# Designing a minibinder for a 5-formyltetrahydrofolate cyclo-ligase

The target is 5-formyltetrahydrofolate cyclo-ligase from unclassified Candidatus Micrarchaeota.

Target sequence: MEKKEIRESMQKERLLHSDAEKRKKSKRIMERLLLLPEFDGAKKVLLYLSKNYEVRTDDLVLRTIRMGKEVFLPRTDMGKSELEICSVKTLDSLVRGAYDVLEPSSETPAALPKEVECAIIPGAAFDEEGNRIGHGKGYYDRFLKKLKPNTPKIGLAFEFQLTYGAIPVQGHDIGVDYIITEERVIQCRKGME

Starting binder: MIKEKIEKLKEEAEEVAEELKELAKKFKNGNYKSYHEIIKESLAFEAEEAAEKIKKAKSPEEAEEIFLEYMEDMLELLKEFKKILKELKELEEK

This is the structural model for those sequences.
């Protein structure tokens, strides 16, 4: 199945799930993530700001800041077609952007990708080998190459976002080491390599 | 009647919390202290959320219902942590 067909299937599937259901499942995903050693042991973590079809991360961002971890959040640099990341240490540095999604203010300085000790990665779909399908622009694929090679990468997904078959990949694609769903922690074969 | 339900939920929650402590001690890397703090903070976060809802309650009856629901949610959260720790223990053994 081609990546476009998988994205379209996942977009249709997500409409079958209420916001309340997704919020409850997202809390279960967060609870699993918080206990994972690769996340718990990291002091500087990259999170993402959730969109309407992703695992919700608003509680996770708040909880992670309260744990004393330094949180990096993405900001899109449209001029360069790249993601930059911004360090946030308090809730006061966040502003409500379009569609009520929290984001770093434009005045927040960019941080270096090599500072990330654990990266939390969104996706439209994942397979159990750690391959993922993003939302089409390749921003994360390019960003992940800037991390240190051994930085843990953890995908958050609802169970319905796991594919039955292998996702088509290119040899330069960077996968995730773990996938966390509302039901389980999956240690990916690529992460074992 | 609600007082009796709350007391029963409290007793059950205390039992599950003790099981969690024993389960956390079985991890080889000695991470049980970190797990204890994480679980404690998750419970605190839920309590804060419930407290905010109770402040906005429109009647004493609504506040009581919110508190009972919170107690039920707390028990379910403890049971979920027990499931998660068992899952992580299996991964550690791989």
């Amino acid at each position: 199945m081609e990546k476009k067909e998988i994205r379209e299937s996942m977009q249709k599937e997500r409409l079958l799930h209420s916001d309340a259901e997704k919020r409850k499942k997202s809390k279960r995903i967060m609870e699993r993530l918080l206990l994972l050693p690769e996340f718990d042991g990291a002091k500087k973590v990259l999170l993402y700001l959730s969109k309407n079809y992703e695992v919700r991360t608003d509680d996770l961002v708040l909880r992670t800041i309260r744990m004393g971890k330094e949180v990096f959040l993405p900001r899109t640099d449209m001029g360069k077609s790249e993601l930059e990341i911004c360090s946030v240490k308090t809730l006061d540095s966040l502003v409500r952007g379009a569609y009520d999604v929290l984001e770093p203010s434009s005045e927040t300085p960019a941080a270096l990708p090599k500072e990330v000790e654990c990266a939390i990665i969104p996706g439209a779909a994942f397979d159990e080998e750690g391959n993922r399908i993003g939302h089409g622009k390749g921003y994360y694929d390019r960003f992940l190459k800037k991390l240190k090679p051994n930085t843990p990468k953890i995908g958050l997904a609802f169970e319905f976002q796991l594919t039955y078959g292998a996702i088509p990949v290119q040899g330069h694609d960077i996968g995730v080491d773990y996938i966390i769903t509302e039901e389980r922690v999956i240690q990916c074969r690529k992460g074992m390599e | 009647m609600i007082k009796e339900k709350i007391e029963k939920l409290k007793e059950e929650a205390e039992e599950v919390a003790e099981e969690l402590k024993e389960l956390a001690k079985k991890f080889k890397n000695g991470n049980y202290k970190s797990y204890h703090e994480i679980i404690k903070e998750s419970l605190a976060f839920e309590a804060e959320e419930a407290a905010e809802k109770i402040k906005k309650a429109k009647s004493p009856e609504e506040a009581e219902e919110i508190f009972l629901e919170y107690m039920e949610d707390m028990l379910e959260l403890l049971k979920e942590f027990k499931k998660i720790l068992k899952e992580l223990k299996e991964l550690e053994e791989k």

All structures and binding effects described here are predicted by computation, not measured in a laboratory.

## The charged contacts

Q: With the starting binder as the reference, how does p.Phe45Met/p.Glu80Asn fare?

A: It ranks higher and becomes the reference. In binder helix 2, Phe45 lies against target Arg63 and Arg66, while Met45 touches only Arg63. In helix 3, Asn80 gives up the glutamate's contact with target Arg28 and salt bridge to Arg32, and hydrogen-bonds to Glu31. A neutral amide may suit this patch of mixed charges, though either replacement could explain the gain.

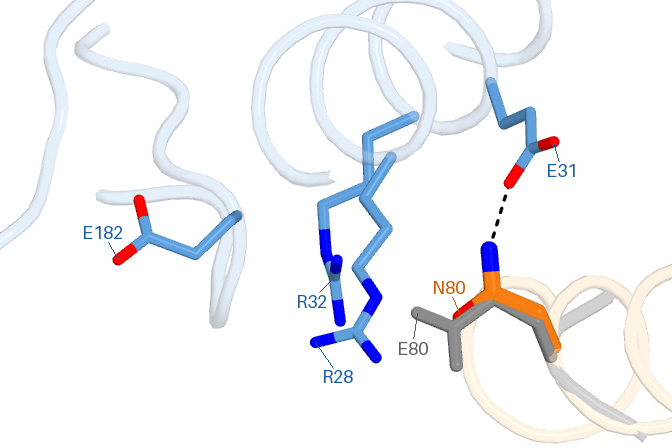
Binder p.Glu80Asn near target Arg28, Glu31 and Arg32, with the old side chain gray, the new one orange and target residues blue. In every panel, a dashed line is a polar contact in that particular model; some don't hold up in repeat predictions, and the text doesn't count them.

## The end of helix 3

Q: What follows from p.Leu77Phe/p.Leu88Asp/p.Leu91Met?

A: Predicted affinity decreases sharply. Phe77 still rests on target Glu31, but Asp88 loses the leucine's contact with target Leu35, and Met91 lets go of Val185 on a target strand. A charge facing a hydrophobic patch is a plausible cause, although no replacement is isolated.

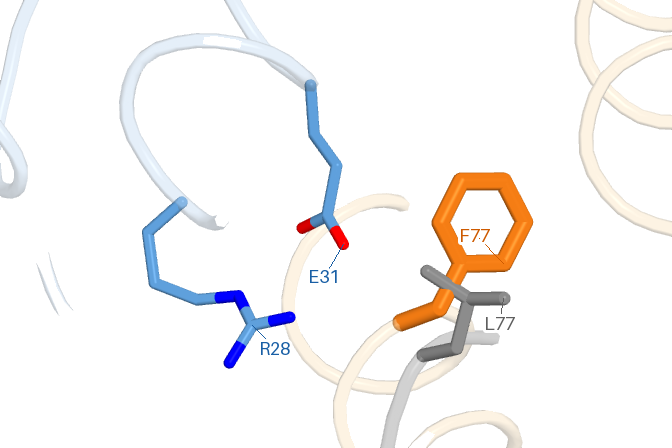
Binder p.Leu77Phe beside target Arg28 and Glu31.

Q: How does p.Leu88Phe/p.Leu91Lys compare with the reference?

A: This candidate ranks lower. Phe88 extends from target Leu35 to Leu36 and Val185, and Lys91 trades packing on Val185 for a hydrogen bond to its backbone. Meanwhile, binder Tyr35 loses its bond to the target Leu35 backbone. The larger ring may disturb its neighbours, or the leucine at 91 may be missed.

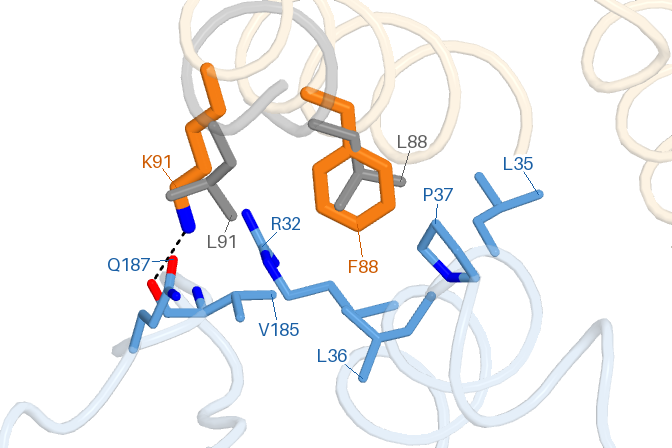
Binder p.Leu88Phe/p.Leu91Lys among target Leu35, Leu36, Val185 and Gln187.

## The face of helix 2

Q: What does p.Glu41His/p.Glu46Ala do?

A: It is predicted to bind worse. His41 touches and hydrogen-bonds to target Arg63 but loses the salt bridge to Arg66, as does nearby binder Glu48. Ala46 cannot keep the bridge to target Lys27. These basic residues probably favor acidic partners.

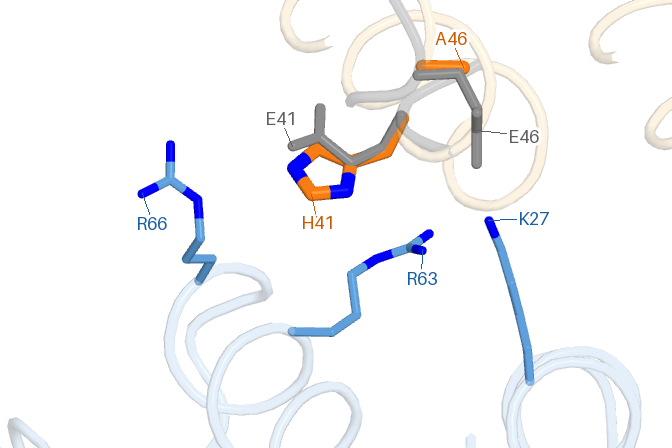
Binder p.Glu41His/p.Glu46Ala with target Lys27, Arg63 and Arg66.

Q: Where does p.Ile38Glu/p.Glu46Trp rank?

A: Far lower, with no reliable binding arrangement to examine. In the reference, Ile38 nestles against target Leu34, Leu35 and Met67, with a backbone hydrogen bond to Arg63, while Glu46 pairs with target Lys27. Burying a carboxylate among those hydrophobic residues is likely costly, though the tryptophan may contribute.

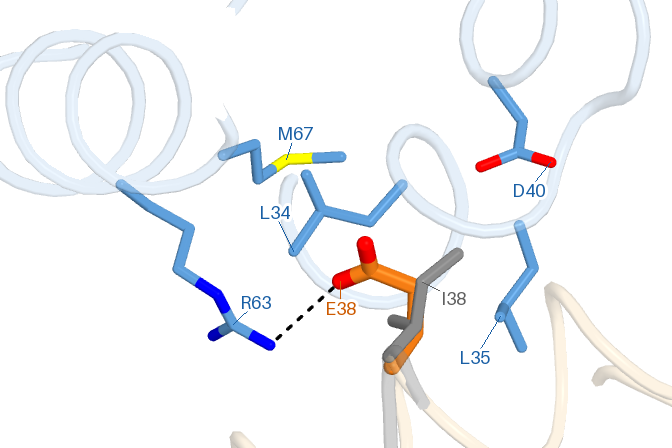
Binder p.Ile38Glu near target Leu34, Leu35, Arg63 and Met67.

## Around the target's Leu35

Q: What happens with p.Ile84Thr?

A: Predicted affinity increases, and the replacement is carried forward. Ile84, in helix 3, lies against target Glu31, Arg32 and Leu35. Thr84 leaves Glu31, keeps the other contacts and hydrogen-bonds to Arg32, while binder Asn80 gains bonds to Arg32 and the Arg28 backbone. Threonine's methyl and hydroxyl seem well matched to this boundary between hydrophobic and polar surfaces.

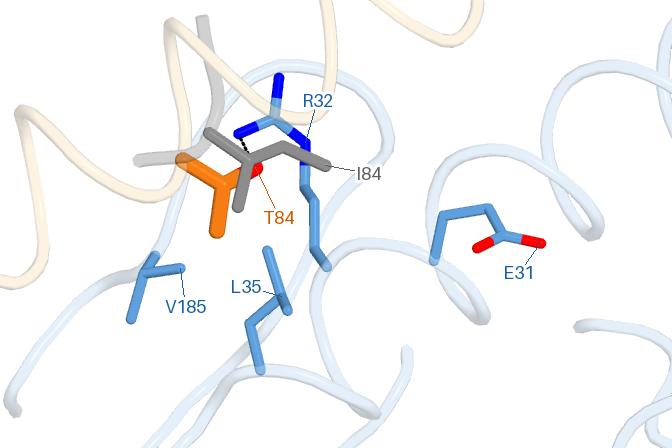
Binder p.Ile84Thr beside target Glu31, Arg32 and Leu35.

Q: How does the binder respond to p.Leu77Ile/p.Leu88Gln?

A: It is predicted to bind much worse. Ile77 preserves the contact with target Glu31. Gln88, however, only grazes target Leu35, Leu36 and Pro37, where leucine sits snugly, and binder Thr84 loses its bond to Arg32. As with aspartate, a polar side chain at 88 is the likelier problem.

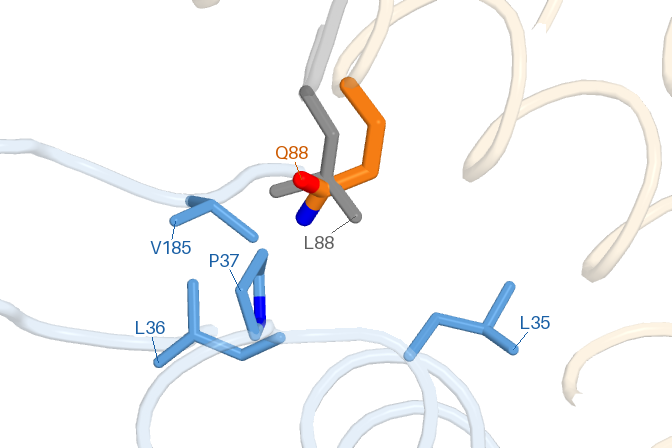
Binder p.Leu88Gln facing target Leu35, Leu36, Pro37 and Val185.

Q: What is the effect of p.Phe81Leu/p.Leu91Glu?

A: The candidate ranks lower. Leu81 meets target Glu31 and Leu35 just as phenylalanine does, while Glu91 only brushes target Gln187, on which Leu91 now rests. Both replacements reduce hydrophobic surface, and either may be responsible.

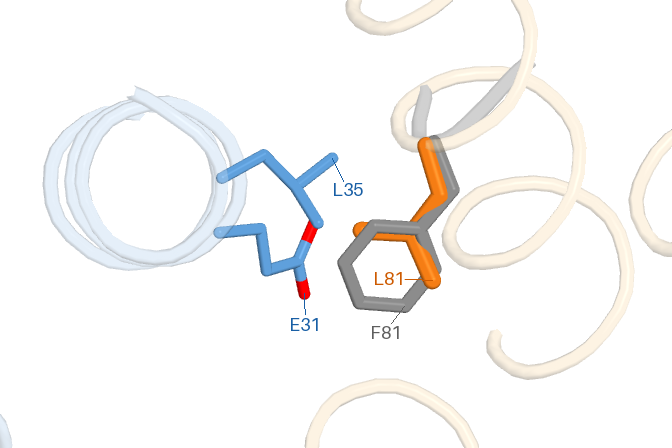
Binder p.Phe81Leu against target Glu31 and Leu35.

Q: And p.Leu9Ala/p.Lys10Ala/p.Leu91Lys?

A: Predicted affinity decreases. Positions 9 and 10, in helix 1, have no lasting target contact before or after. Lys91 keeps the contact with target Gln187 and adds packing and a backbone hydrogen bond at Val185, so contacts do not explain the decline. The alanines might weaken the binder's own fold.

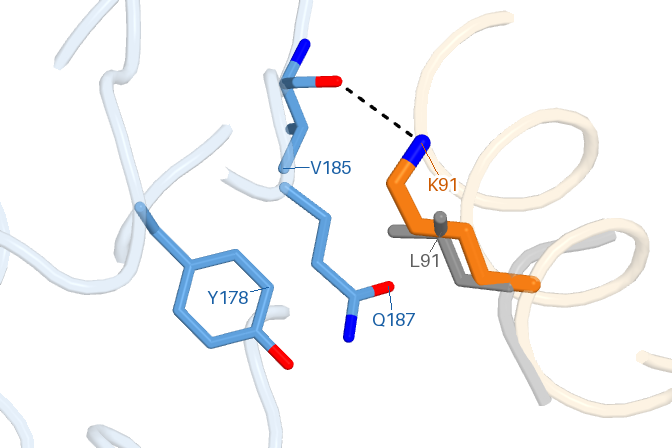
Binder p.Leu91Lys near target Tyr178, Val185 and Gln187.

Q: How does p.Ile38Trp/p.Ser42His/p.Phe81Leu turn out?

A: It ranks far lower. Trp38 reaches target Leu34, Arg63 and Met67 but loses Leu35 and the backbone bond to Arg63. His42 retains serine's hydrogen bond to Arg63, and Leu81 loses target Glu31. Binder Tyr35 also drops its bond to the target backbone, suggesting that the bulkier residues unseat helix 2.

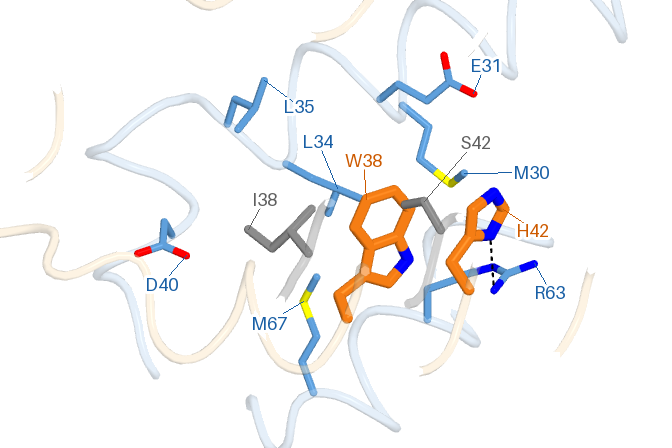
Binder p.Ile38Trp/p.Ser42His among target Leu34, Leu35, Arg63 and Met67.

## The rim and the core

Q: What comes of p.Lys8Glu/p.Asn31Arg/p.Glu87Gln?

A: This candidate is predicted to bind better and becomes the reference. Position 8 stays clear of the target. Arg31, in helix 2, reaches target Pro37, which asparagine does not. Gln87, in helix 3, gives up a salt bridge to target Arg32, keeps its contacts with Arg184 and the Val185 backbone, and adds a bond to the Glu183 backbone. Unlike a carboxylate, its amide can donate hydrogen bonds, which may help, but the credit cannot be separated.

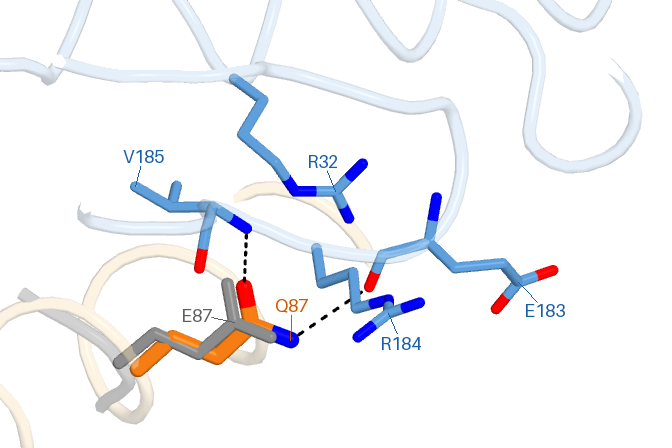
Binder p.Glu87Gln with target Arg32, Glu183, Arg184 and Val185.

Q: Where does p.Ser34His/p.Glu46Trp/p.Leu77Arg stand?

A: It ranks about the same, so the reference stays. His34 keeps serine's hydrogen bond to target Asp40. Trp46 exchanges the salt bridge to target Lys27 for packing and a hydrogen bond at Glu31. Arg77 adds a salt bridge to Glu31, where leucine only packs, but approaches the positive target Lys27 and Arg28. Gains and losses may cancel.

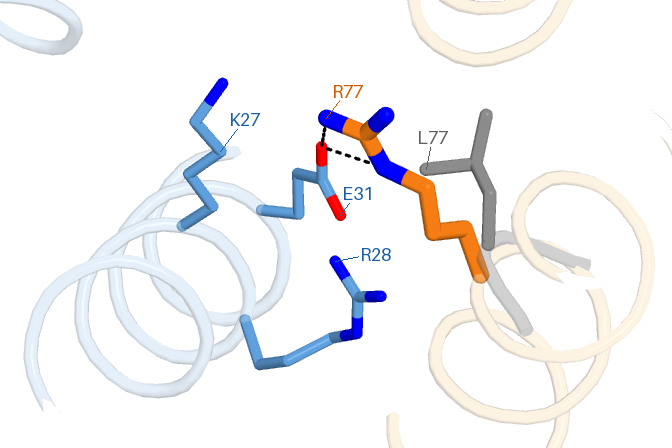
Binder p.Leu77Arg near target Lys27, Arg28 and Glu31.

Q: How does p.Ile38Trp/p.Thr84Glu/p.Leu91Gln perform?

A: Predicted affinity decreases steeply, and the binder's placement is too uncertain to assign new contacts. The replacements remove Ile38 from target Leu34 and Leu35, Thr84 from Arg32 and Leu35, and Leu91 from Val185 and Gln187. Crowding at 38 would fit the earlier tryptophan result, though all three may matter.

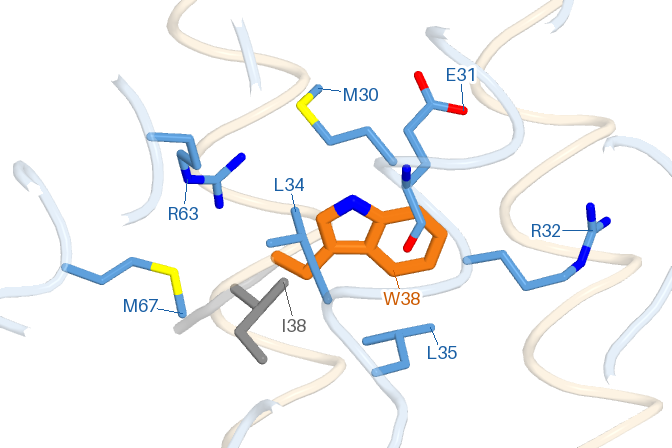
Binder p.Ile38Trp, laid onto the reference's pose, with target Leu34, Leu35, Arg63 and Met67.

Q: What about p.Arg31His/p.Leu91Asp?

A: The pair ranks lower. His31 still touches target Pro37, but Asp91 makes only glancing contact with target Val185 and Gln187. Binder Leu88 also loses Val185, and Gln87 loses its bond to the target Glu183 backbone. The short, charged aspartate probably loosens this end of helix 3.

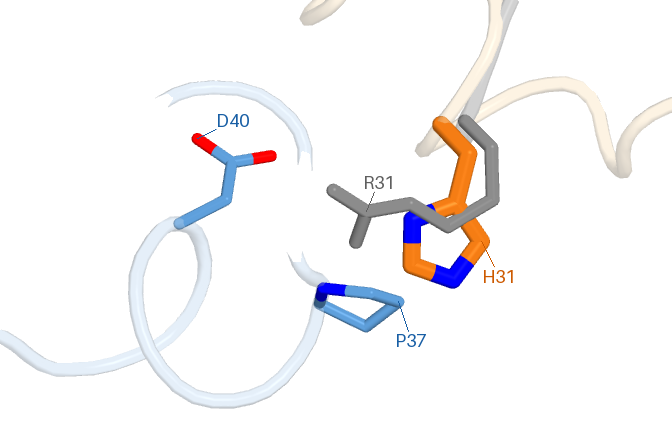
Binder p.Arg31His beside target Pro37 and Asp40.

Q: What does p.Tyr35Gln do on its own?

A: It is predicted to bind worse. Gln35, in helix 2, still contacts target Leu35 but lacks tyrosine's hydrogen bond to that residue's backbone. The rigid ring presumably provides both packing surface and the reach to place its hydroxyl.

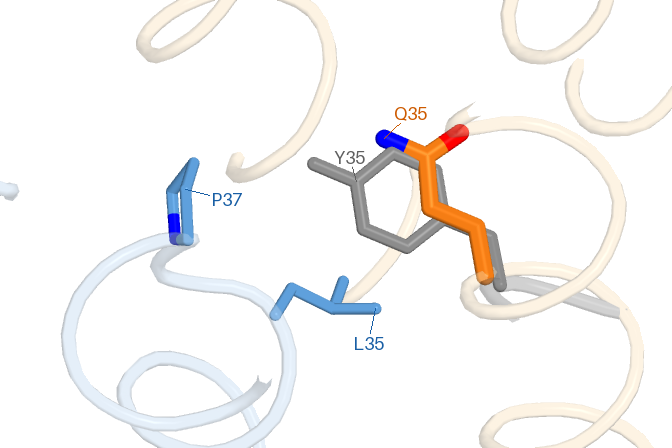
Binder p.Tyr35Gln near target Leu35 and Pro37.

## The resulting design

The best design carries p.Lys8Glu/p.Asn31Arg/p.Phe45Met/p.Glu80Asn/p.Ile84Thr/p.Glu87Gln. It ranks far higher than the start, and its interface is predicted with confidence.

Final binder: MIKEKIEELKEEAEEVAEELKELAKKFKNGRYKSYHEIIKESLAMEAEEAAEKIKKAKSPEEAEEIFLEYMEDMLELLKNFKKTLKQLKELEEK

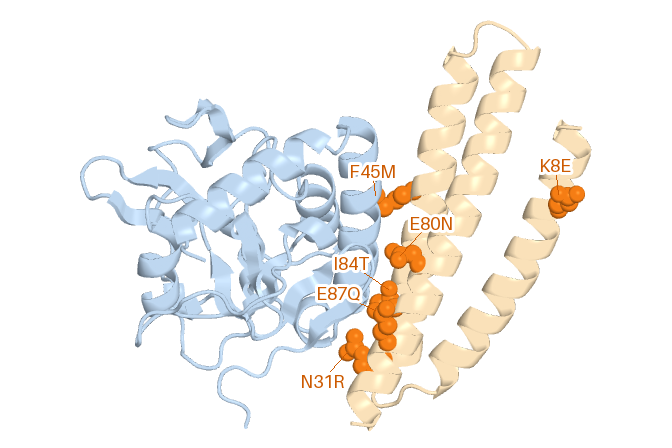
The final complex, with the target pale blue, the binder pale orange and side chains that differ from the start as orange spheres.

## What this target wants

The predictions favor a hydrophobic core around target Leu35, formed by binder Tyr35, Ile38, Phe81, Leu85 and Leu88, with Leu91 covering target Val185 and Gln187. Tyrosine at 35 also supplies a hydrogen bond to the target backbone.

Beside that core, they favor neutral hydrogen-bonding side chains: Asn80 and Thr84 toward target Arg28, Glu31 and Arg32, and Gln87 toward the backbone of Glu183 and Val185. At the rim, binder Glu41 and Glu46 pair with target Arg66 and Lys27, Ser34 and Ser42 bond to target Asp40 and Arg63, and Arg31 rests on target Pro37.

The predictions argue against charge or extra bulk at binder positions 38 and 88, glutamine at 35 or 88, and polar or charged residues at 91. Only the preferences at 35 and 84 rest on single replacements; the rest are inferred from combinations and modelled contacts.